Student: The target is a bacterial SCP2 sterol-binding domain-containing protein. Its site is a largely helical surface of nonpolar side chains with positive charge alongside, and the binder is an 89-residue helical minibinder.

Target sequence: MGEIRIIGELNGLGATLLPIMEQNVDNPDRMKKLRGITGSLTATEKSTGVTITIIFDKGAISLKDGPVEKPSAALWADFETVAAYSSGELNPVVGVITGRIKVRGNILKLLKMATIVRSD

Starting binder: MEKEIEKEYKNIMKEFKKIAKENPSKKKIVKRVAKFAKEAYKQIIKFLKEIEEEGGSSGSSSEEVARALLDDILEDLNFRNLIELLKRQ

This is the structural model for those sequences.
């Protein structure tokens, strides 16, 4: 039942994304694609530097305040860009190409892991 | 699968070069797109090699799963759509 495990204190970015993540873990179709993934995604809001890490371990999903040492992938974006991605208004590849999203690491895993915060 | 992916990569890079040649004002954005595509296809090839080394590729369900994962990755990236967006501007 507690689908998203919270590690440490929940920061403002995490608090904003948590309800969306909770909705997605109740979606069998979304979890079918995510259940096979082991990895981590660190996301940093550019204007504040606020950082979270989402950890995927074979269907168990955790949300951590701050970074981890060697995430599978990392991204940097402002809040407006995160909201646009979550709502389906922004194509993430276009976001990277135009400079709205900076990314590092495993792009293939990043595109899959990021769907945990899609609200559409 | 590697040969198919390498051919698709070459075709996409040709389209980017053509757009940049025909539209000098787009040279910077096309350079960014080409760099992203290069890295993405590098990671795709690495992914395919890892599956080959671990699965043995006997034509079993493992090969079908790998094909499905690849198709899903390519759909996420959708470089054909990027090409059309670059042409529109």
């Amino acid at each position: 039942m507690g689908e998203i495990r919270i590690i440490g204190e929940l920061n403002g970015l995490g608090a904003t994304l948590l309800p969306i993540m909770e909705q997605n873990v109740d979606n069998p179709d979304r979890m079918k694609k995510l259940r096979g993934i082991t990895g981590s995604l660190t996301a940093t809001e550019k204007s504040t530097g606020v950082t979270i890490t989402i950890i995927f371990d074979k269907g168990a999903i955790s949300l951590k305040d701050g970074p981890v040492e060697k995430p599978s992938a990392a991204l940097w974006a402002d809040f407006e860009t995160v909201a646009a991605y979550s709502s389906g208004e922004l194509n993430p590849v276009v976001g990277v190409i135009t400079g709205r999203i900076k990314v590092r690491g495993n792009i293939l895993k990043l595109l899959k892991m990021a769907t945990i915060v899609r609200s559409d | 699968m590697e040969k198919e992916i390498e051919k698709e990569y070459k075709n996409i890079m040709k389209e980017f070069k053509k757009i940049a040649k025909e539209n000098p004002s787009k040279k910077k954005i096309v350079k960014r797109v080409a760099k992203f595509a290069k890295e993405a296809y590098k990671q795709i090839i690495k992914f395919l090699k890892e599956i080959e080394e671990e699965g043995g590729s006997s034509g079993s369900s493992s090969e079908e799963v790998a094909r499905a994962l690849l198709d899903d990755i390519l759909e996420d990236l959708n470089f054909r759509n990027l090409i059309e967006l670059l042409k529109r501007q």

How do they meet?

Tutor: The structures and outcomes here are all computed, with no experimental measurement behind them. The binder's helix 2 lies against the target's Val93, Val96, Ile97, Ile107 and Leu108, while helix 3 reaches the target's Leu108, Leu111 and Lys112. Each step edits the best design so far, the incumbent, and is judged against it.

Student: Assuming the F36Y variant were built, would it beat the starting design at binding the target?

Tutor: Probably not; it is predicted to fall far short. The binder's Phe36 nestles among the target's Val93, Val96, Ile97 and Ile107, and with tyrosine no reliable binding arrangement emerges. The added hydroxyl is probably costly to bury in such greasy surroundings.

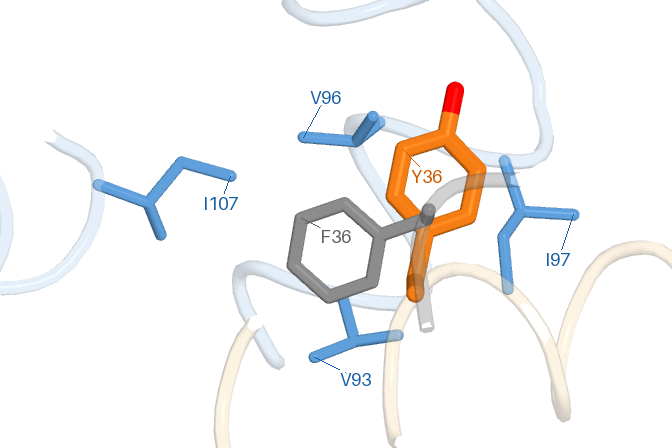
F36Y with the target's Val93, Val96, Ile97 and Ile107, showing the old side chain in gray, the new one in orange and target residues in blue. Dashes in these pictures mark polar contacts in a single prediction; the discussion ignores those that don't recur across predictions.

Student: If A66Q were adopted, would it be worth keeping?

Tutor: Yes, predicted binding improves, and this becomes the incumbent. Neither alanine nor glutamine at this helix 3 position holds a lasting contact with the target, so the cause is unclear. The binder does shift: its Phe47 now meets the target's Leu108 and Lys112, and its Arg32 replaces its Phe36 in resting against the target's Ile97. Its Gln43 also lets go of the target's Gly105 and Asn106.

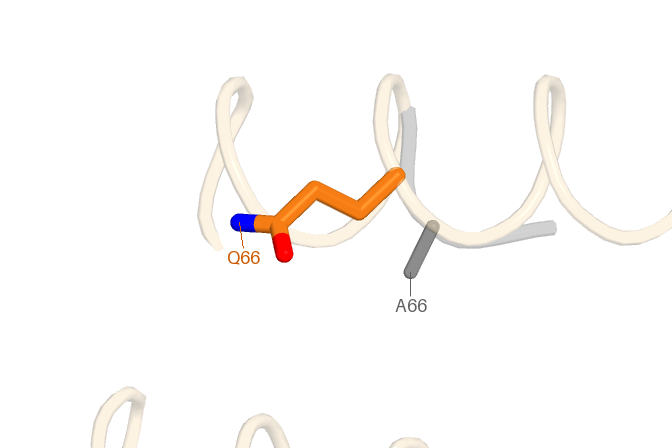
A66Q, with no target residue near enough to draw.

Student: Does the S62E variant bind more tightly than the incumbent?

Tutor: No, it is expected to bind about as tightly, so serine stays. Position 62, in the binder's helix 3, has no regular partner on the target either way. Hydrogen bonds appear from the binder's Gln66 to the target's Lys112 and Gly36 backbone, while the binder's Phe47 leaves that lysine, with no net benefit.

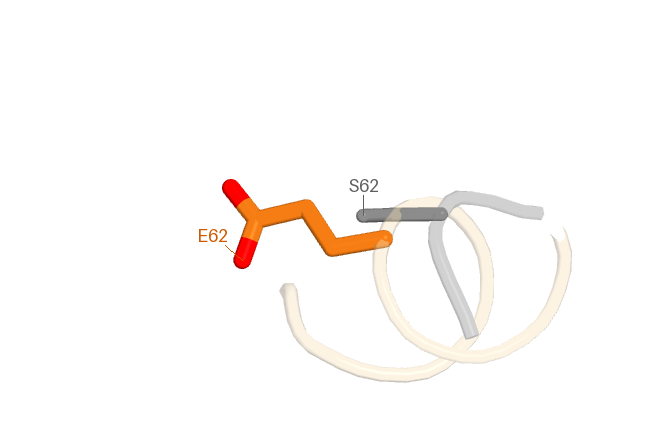
S62E, with no target residue within drawing range.

Student: Would an F47L variant, if built, beat the incumbent?

Tutor: Probably not; its predicted binding is far worse. The binder's Phe47, on helix 2, leans against the target's Leu108 and Lys112, whereas the leucine variant cannot be placed with confidence. Staying hydrophobic seems insufficient here, perhaps because a short, branched side chain engages that pair poorly.

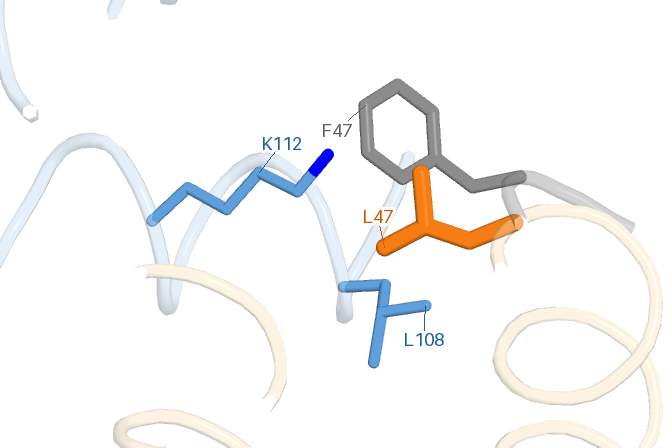
F47L beside the target's Leu108 and Lys112.

Student: Would D76L be worth adopting for binding?

Tutor: No, modelled binding declines sharply. In the incumbent, Asp76 on helix 3 forms a salt bridge with the target's Arg118, and leucine leaves the docking uncertain. It can neither pair with a charge nor hydrogen-bond through its side chain, which suggests that this spot needs a polar group.

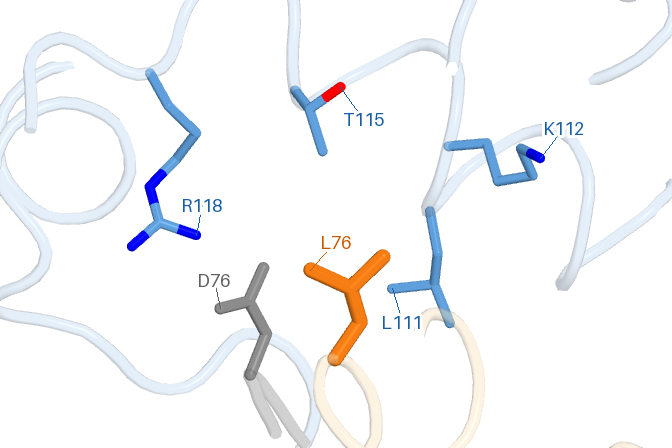
D76L with the target's Leu111, Lys112, Thr115 and Arg118.

Student: Does E39R make the binder hold on more tightly?

Tutor: No, just about as tightly in the prediction, so it is set aside. Glu39 on the binder's helix 2 only grazes the target's Ile107. Arginine rests against that residue and hydrogen-bonds to the target's Val103 backbone. However, the binder shifts and its Phe47 loses the target's Leu108 and Lys112, so gains and losses may cancel.

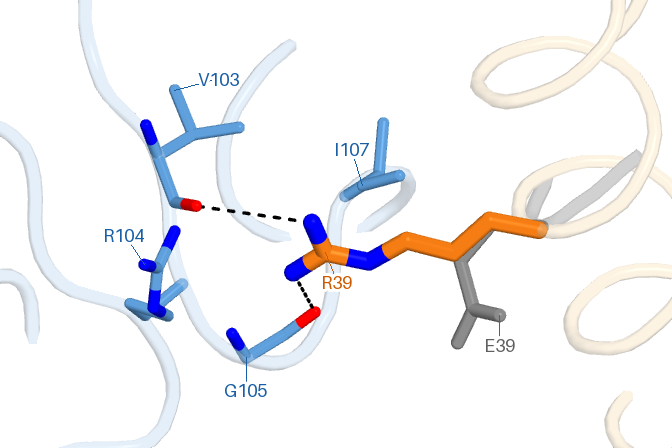
E39R with the target's Val103, Arg104, Gly105 and Ile107.

Student: Suppose F47E were built. Would it outdo the incumbent?

Tutor: Most likely, yes; predicted binding is better, and it joins A66Q in the incumbent. Like phenylalanine, the binder's Glu47 touches the target's Leu108, but it turns the contact with the target's Lys112 into a salt bridge. The binder's Ile73 also gains contact with that leucine. Glutamate plausibly suits both target residues, offering carbons to one and a negative charge to the other, a charge that F47L cannot supply.

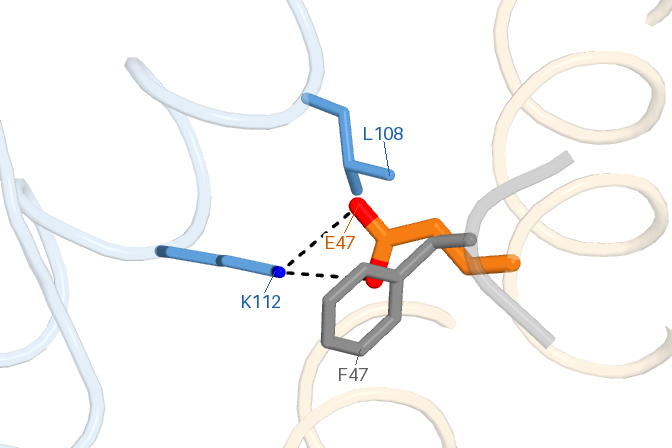
F47E beside the target's Leu108 and Lys112.

Student: If V65I were adopted, would it earn its place?

Tutor: Not especially; computed binding barely changes, and valine stays. Either side chain on the binder's helix 3 lies against the target's Lys32 and Lys33, so the extra carbon finds no new partner. Meanwhile, the binder's Ile73 slips off the target's Leu108.

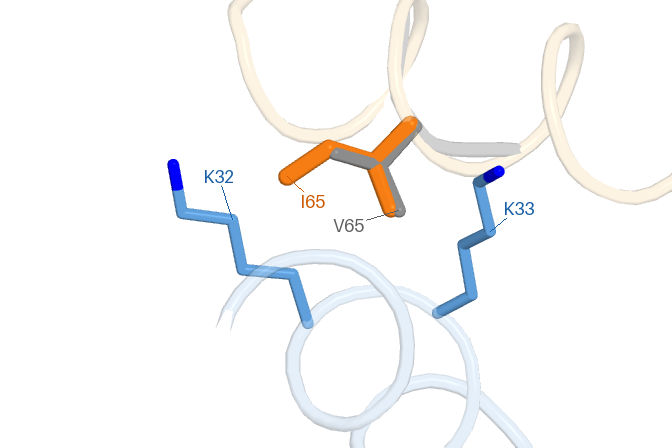
V65I next to the target's Lys32 and Lys33.

Student: Does the S60E variant bind more tightly than the incumbent does?

Tutor: No, the two are predicted to be about level, so the edit is dropped. Ser60 sits in a binder loop without a consistent target contact. Glutamate reaches the target's Arg35 but forms no salt bridge, and the binder's Ile73 again loses the target's Leu108. Bringing opposite charges near each other need not pay.

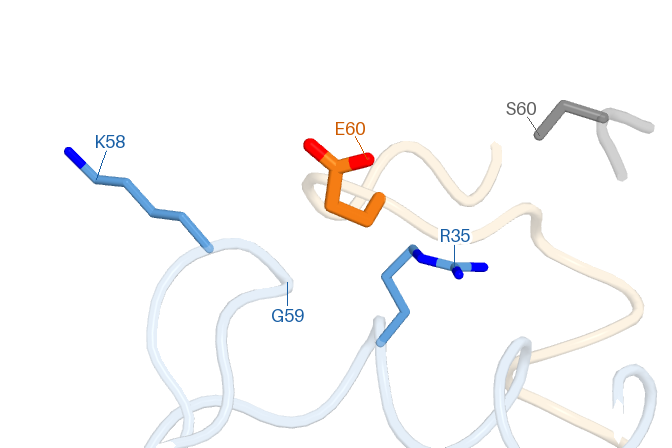
S60E with the target's Arg35, Lys58 and Gly59.

Student: Assuming L69D were built, would it come out ahead?

Tutor: Probably not; the prediction puts it far behind. Leu69, on the binder's helix 3, fits against the target's Lys33, Ile37 and Lys112, and aspartate yields no dependable complex. Those lysines might seem to invite an acid, but leucine probably uses their hydrocarbon stems, which form a nonpolar surface with the isoleucine.

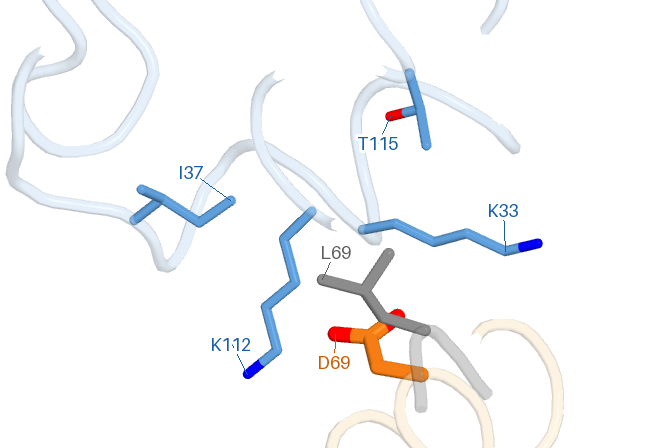
L69D among the target's Lys33, Ile37, Lys112 and Thr115.

Student: Is I29V worth keeping for binding purposes?

Tutor: Not especially; expected binding hardly moves, so isoleucine remains. Ile29 on the binder's helix 2 rests on the target's Ile97, which the shorter valine only brushes. Loosening this contact appears to cost little.

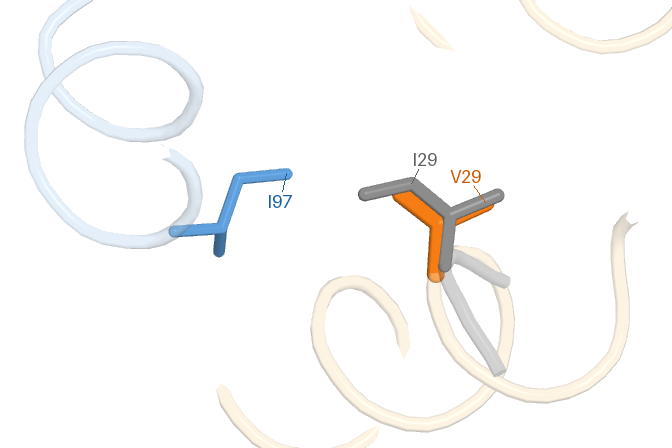
I29V beside the target's Ile97.

Student: Does V33A give tighter binding?

Tutor: No, modelled binding is about as tight, and the incumbent stands. Alanine on the binder's helix 2 still reaches the target's Ile97, as valine does. The binder's Leu82 also trades the target's Asn91 for Ile97, which may make up for the lost bulk.

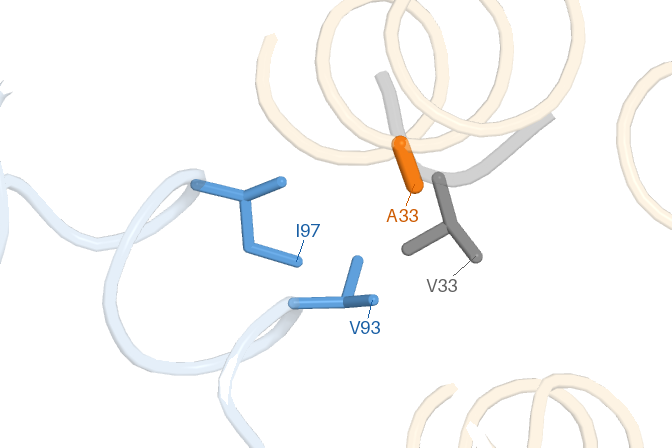
V33A with the target's Val93 and Ile97.

Student: If the I73E variant were made, would it beat the incumbent?

Tutor: Probably not; it is predicted to trail badly. Ile73 on the binder's helix 3 contacts the target's Leu108, Leu111 and Lys112, and glutamate retains only Leu108. The binder shifts, and its Asp72 and Asp76 pair with the target's Lys112 while its Glu47 loses both partners. The new salt bridges apparently cannot replace the nonpolar fit.

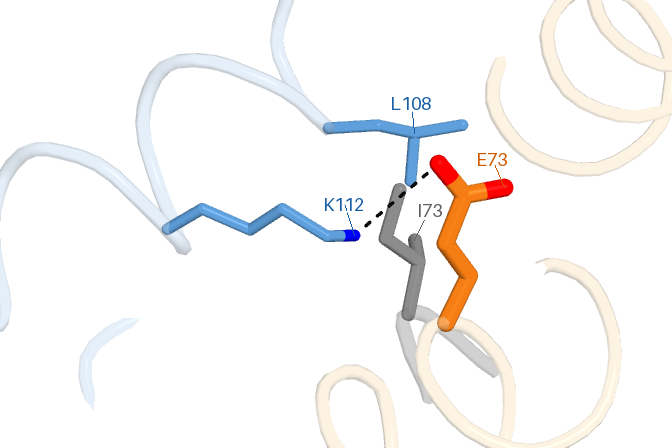
I73E beside the target's Leu108 and Lys112.

Student: Would adopting L82Y help binding?

Tutor: No, predicted binding drops steeply. Leu82 on the binder's helix 4 touches the target's Asn91 and Val93, while tyrosine meets Val94 instead. The binder's Gln43 also loses a hydrogen bond to the target's Leu108 backbone. The ring may be too large for the space leucine occupies.

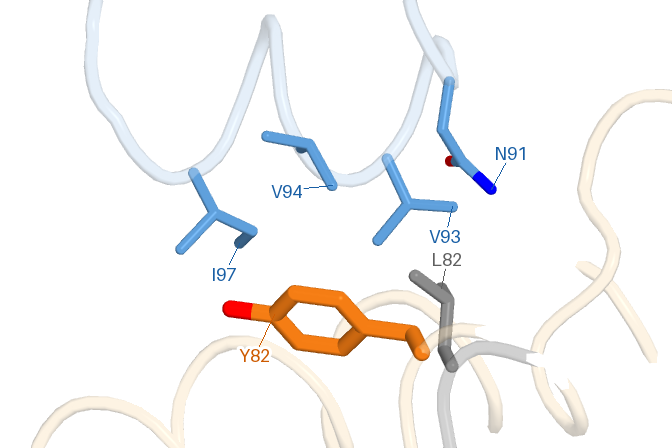
L82Y with the target's Asn91, Val93, Val94 and Ile97.

Student: Does the L77Q variant grip the target more tightly?

Tutor: No, far less tightly, according to the prediction. Leu77 on the binder's helix 3 sits against the target's Val93 and Leu111, with its backbone hydrogen-bonded to the target's Asn91. With glutamine there is no convincing placement, probably because an amide is a poor match for those hydrophobic side chains.

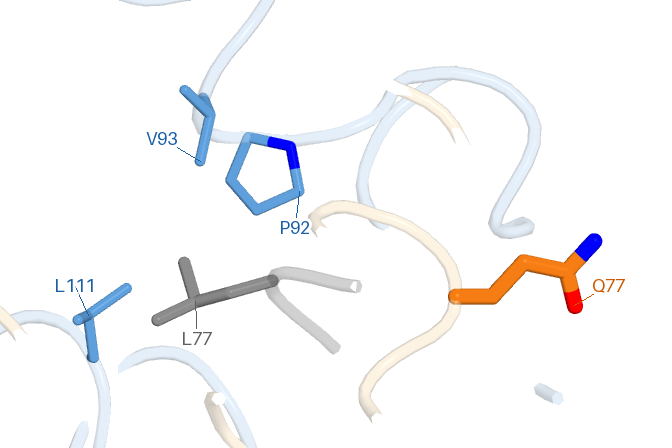
L77Q with the target's Pro92, Val93 and Leu111.

Student: Assuming I29F were built, would it surpass the incumbent?

Tutor: Probably not; computed binding is much weaker. Phenylalanine keeps isoleucine's contact with the target's Ile97 and adds Thr98, but the binder moves and its Glu47 loses the target's Leu108 and Lys112. Since valine is tolerated here, the likely trouble is extra bulk pushing the binder out of position.

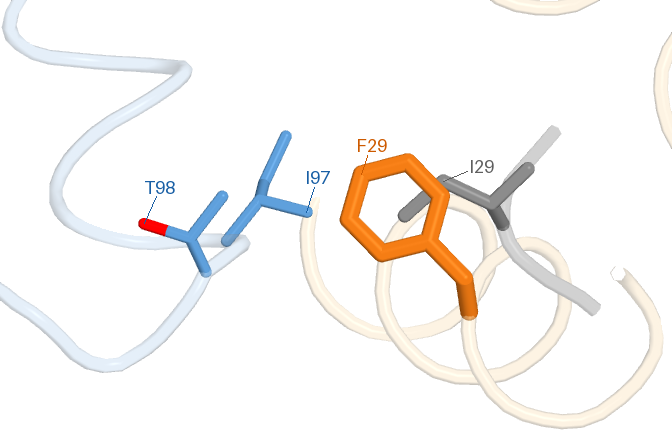
I29F beside the target's Ile97 and Thr98.

Student: If F79H were adopted, would it be worth retaining?

Tutor: No, binding is expected to decline greatly. Phe79 on the binder's helix 4 covers the target's Val93, whereas histidine finds no stable contact. Other contacts form, but the backbone hydrogen bond from the binder's Leu77 to the target's Asn91 is among those lost. A smaller, more polar ring probably serves that valine poorly.

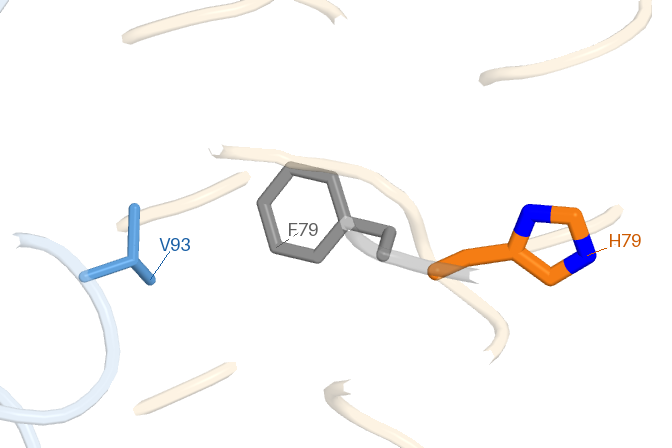
F79H next to the target's Val93.

Student: Does the D76Q variant bind more tightly than the incumbent?

Tutor: Yes, it is predicted to, and the edit is carried forward. The binder's Asp76 has a salt bridge with the target's Arg118. Glutamine gives that up, but hydrogen-bonds to the target's Tyr85 and lies against Tyr85, Pro92 and Arg118. Elsewhere, the binder's Gln43 loses its bond to the target's Leu108 backbone. Taken with D76L, this suggests that the position rewards reach and a polar tip, with charge being optional.

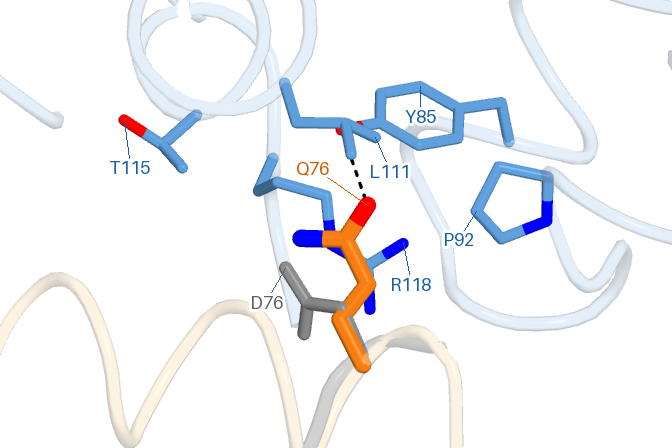
D76Q among the target's Tyr85, Pro92, Leu111, Thr115 and Arg118.

Student: Would S60E be worth keeping on this incumbent?

Tutor: Not especially; predicted binding is almost unchanged, so serine stays. In this step neither side chain on the binder's loop engages the target consistently, which fits the lack of effect.

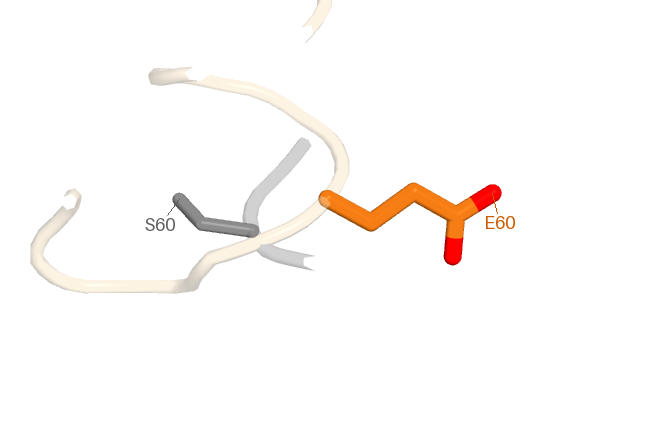
S60E, with no target residue close enough to show.

Student: Which design is best overall?

Tutor: The one carrying F47E+A66Q+D76Q. It is predicted to bind far better than the start, and its interface is modelled with confidence.

Final binder: MEKEIEKEYKNIMKEFKKIAKENPSKKKIVKRVAKFAKEAYKQIIKELKEIEEEGGSSGSSSEEVQRALLDDILEQLNFRNLIELLKRQ

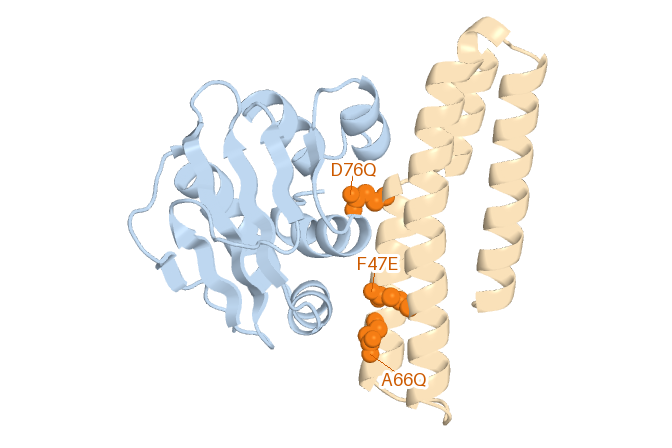
The whole final complex, with the target in pale blue, the binder in pale orange and the side chains changed by F47E+A66Q+D76Q as orange spheres.

Student: So what does this target want from a binder?

Tutor: The predictions favor a well-fitted hydrophobic center. The binder's Phe36, Leu77, Phe79 and Leu82 gather around the target's Val93, its Ile73 covers the target's Leu108 and Leu111, and its Leu69 meets the target's Ile37 and nearby lysines.

Around that center, they favor polar side chains that also pack: glutamate at binder position 47 for the target's Leu108 and Lys112, and glutamine at binder position 76 for the target's Tyr85, Pro92 and Arg118. Glutamine at binder position 66 is favored too, though no direct contact explains why.

They argue against adding polarity or charge at binder positions 36, 69, 73, 77 and 79, large rings at 29 and 82, and leucine at 47 or 76. Trimming 29 or 33 makes little predicted difference, as do the edits tried at 39, 60, 62 and 65, so a new contact is best weighed against whatever it displaces.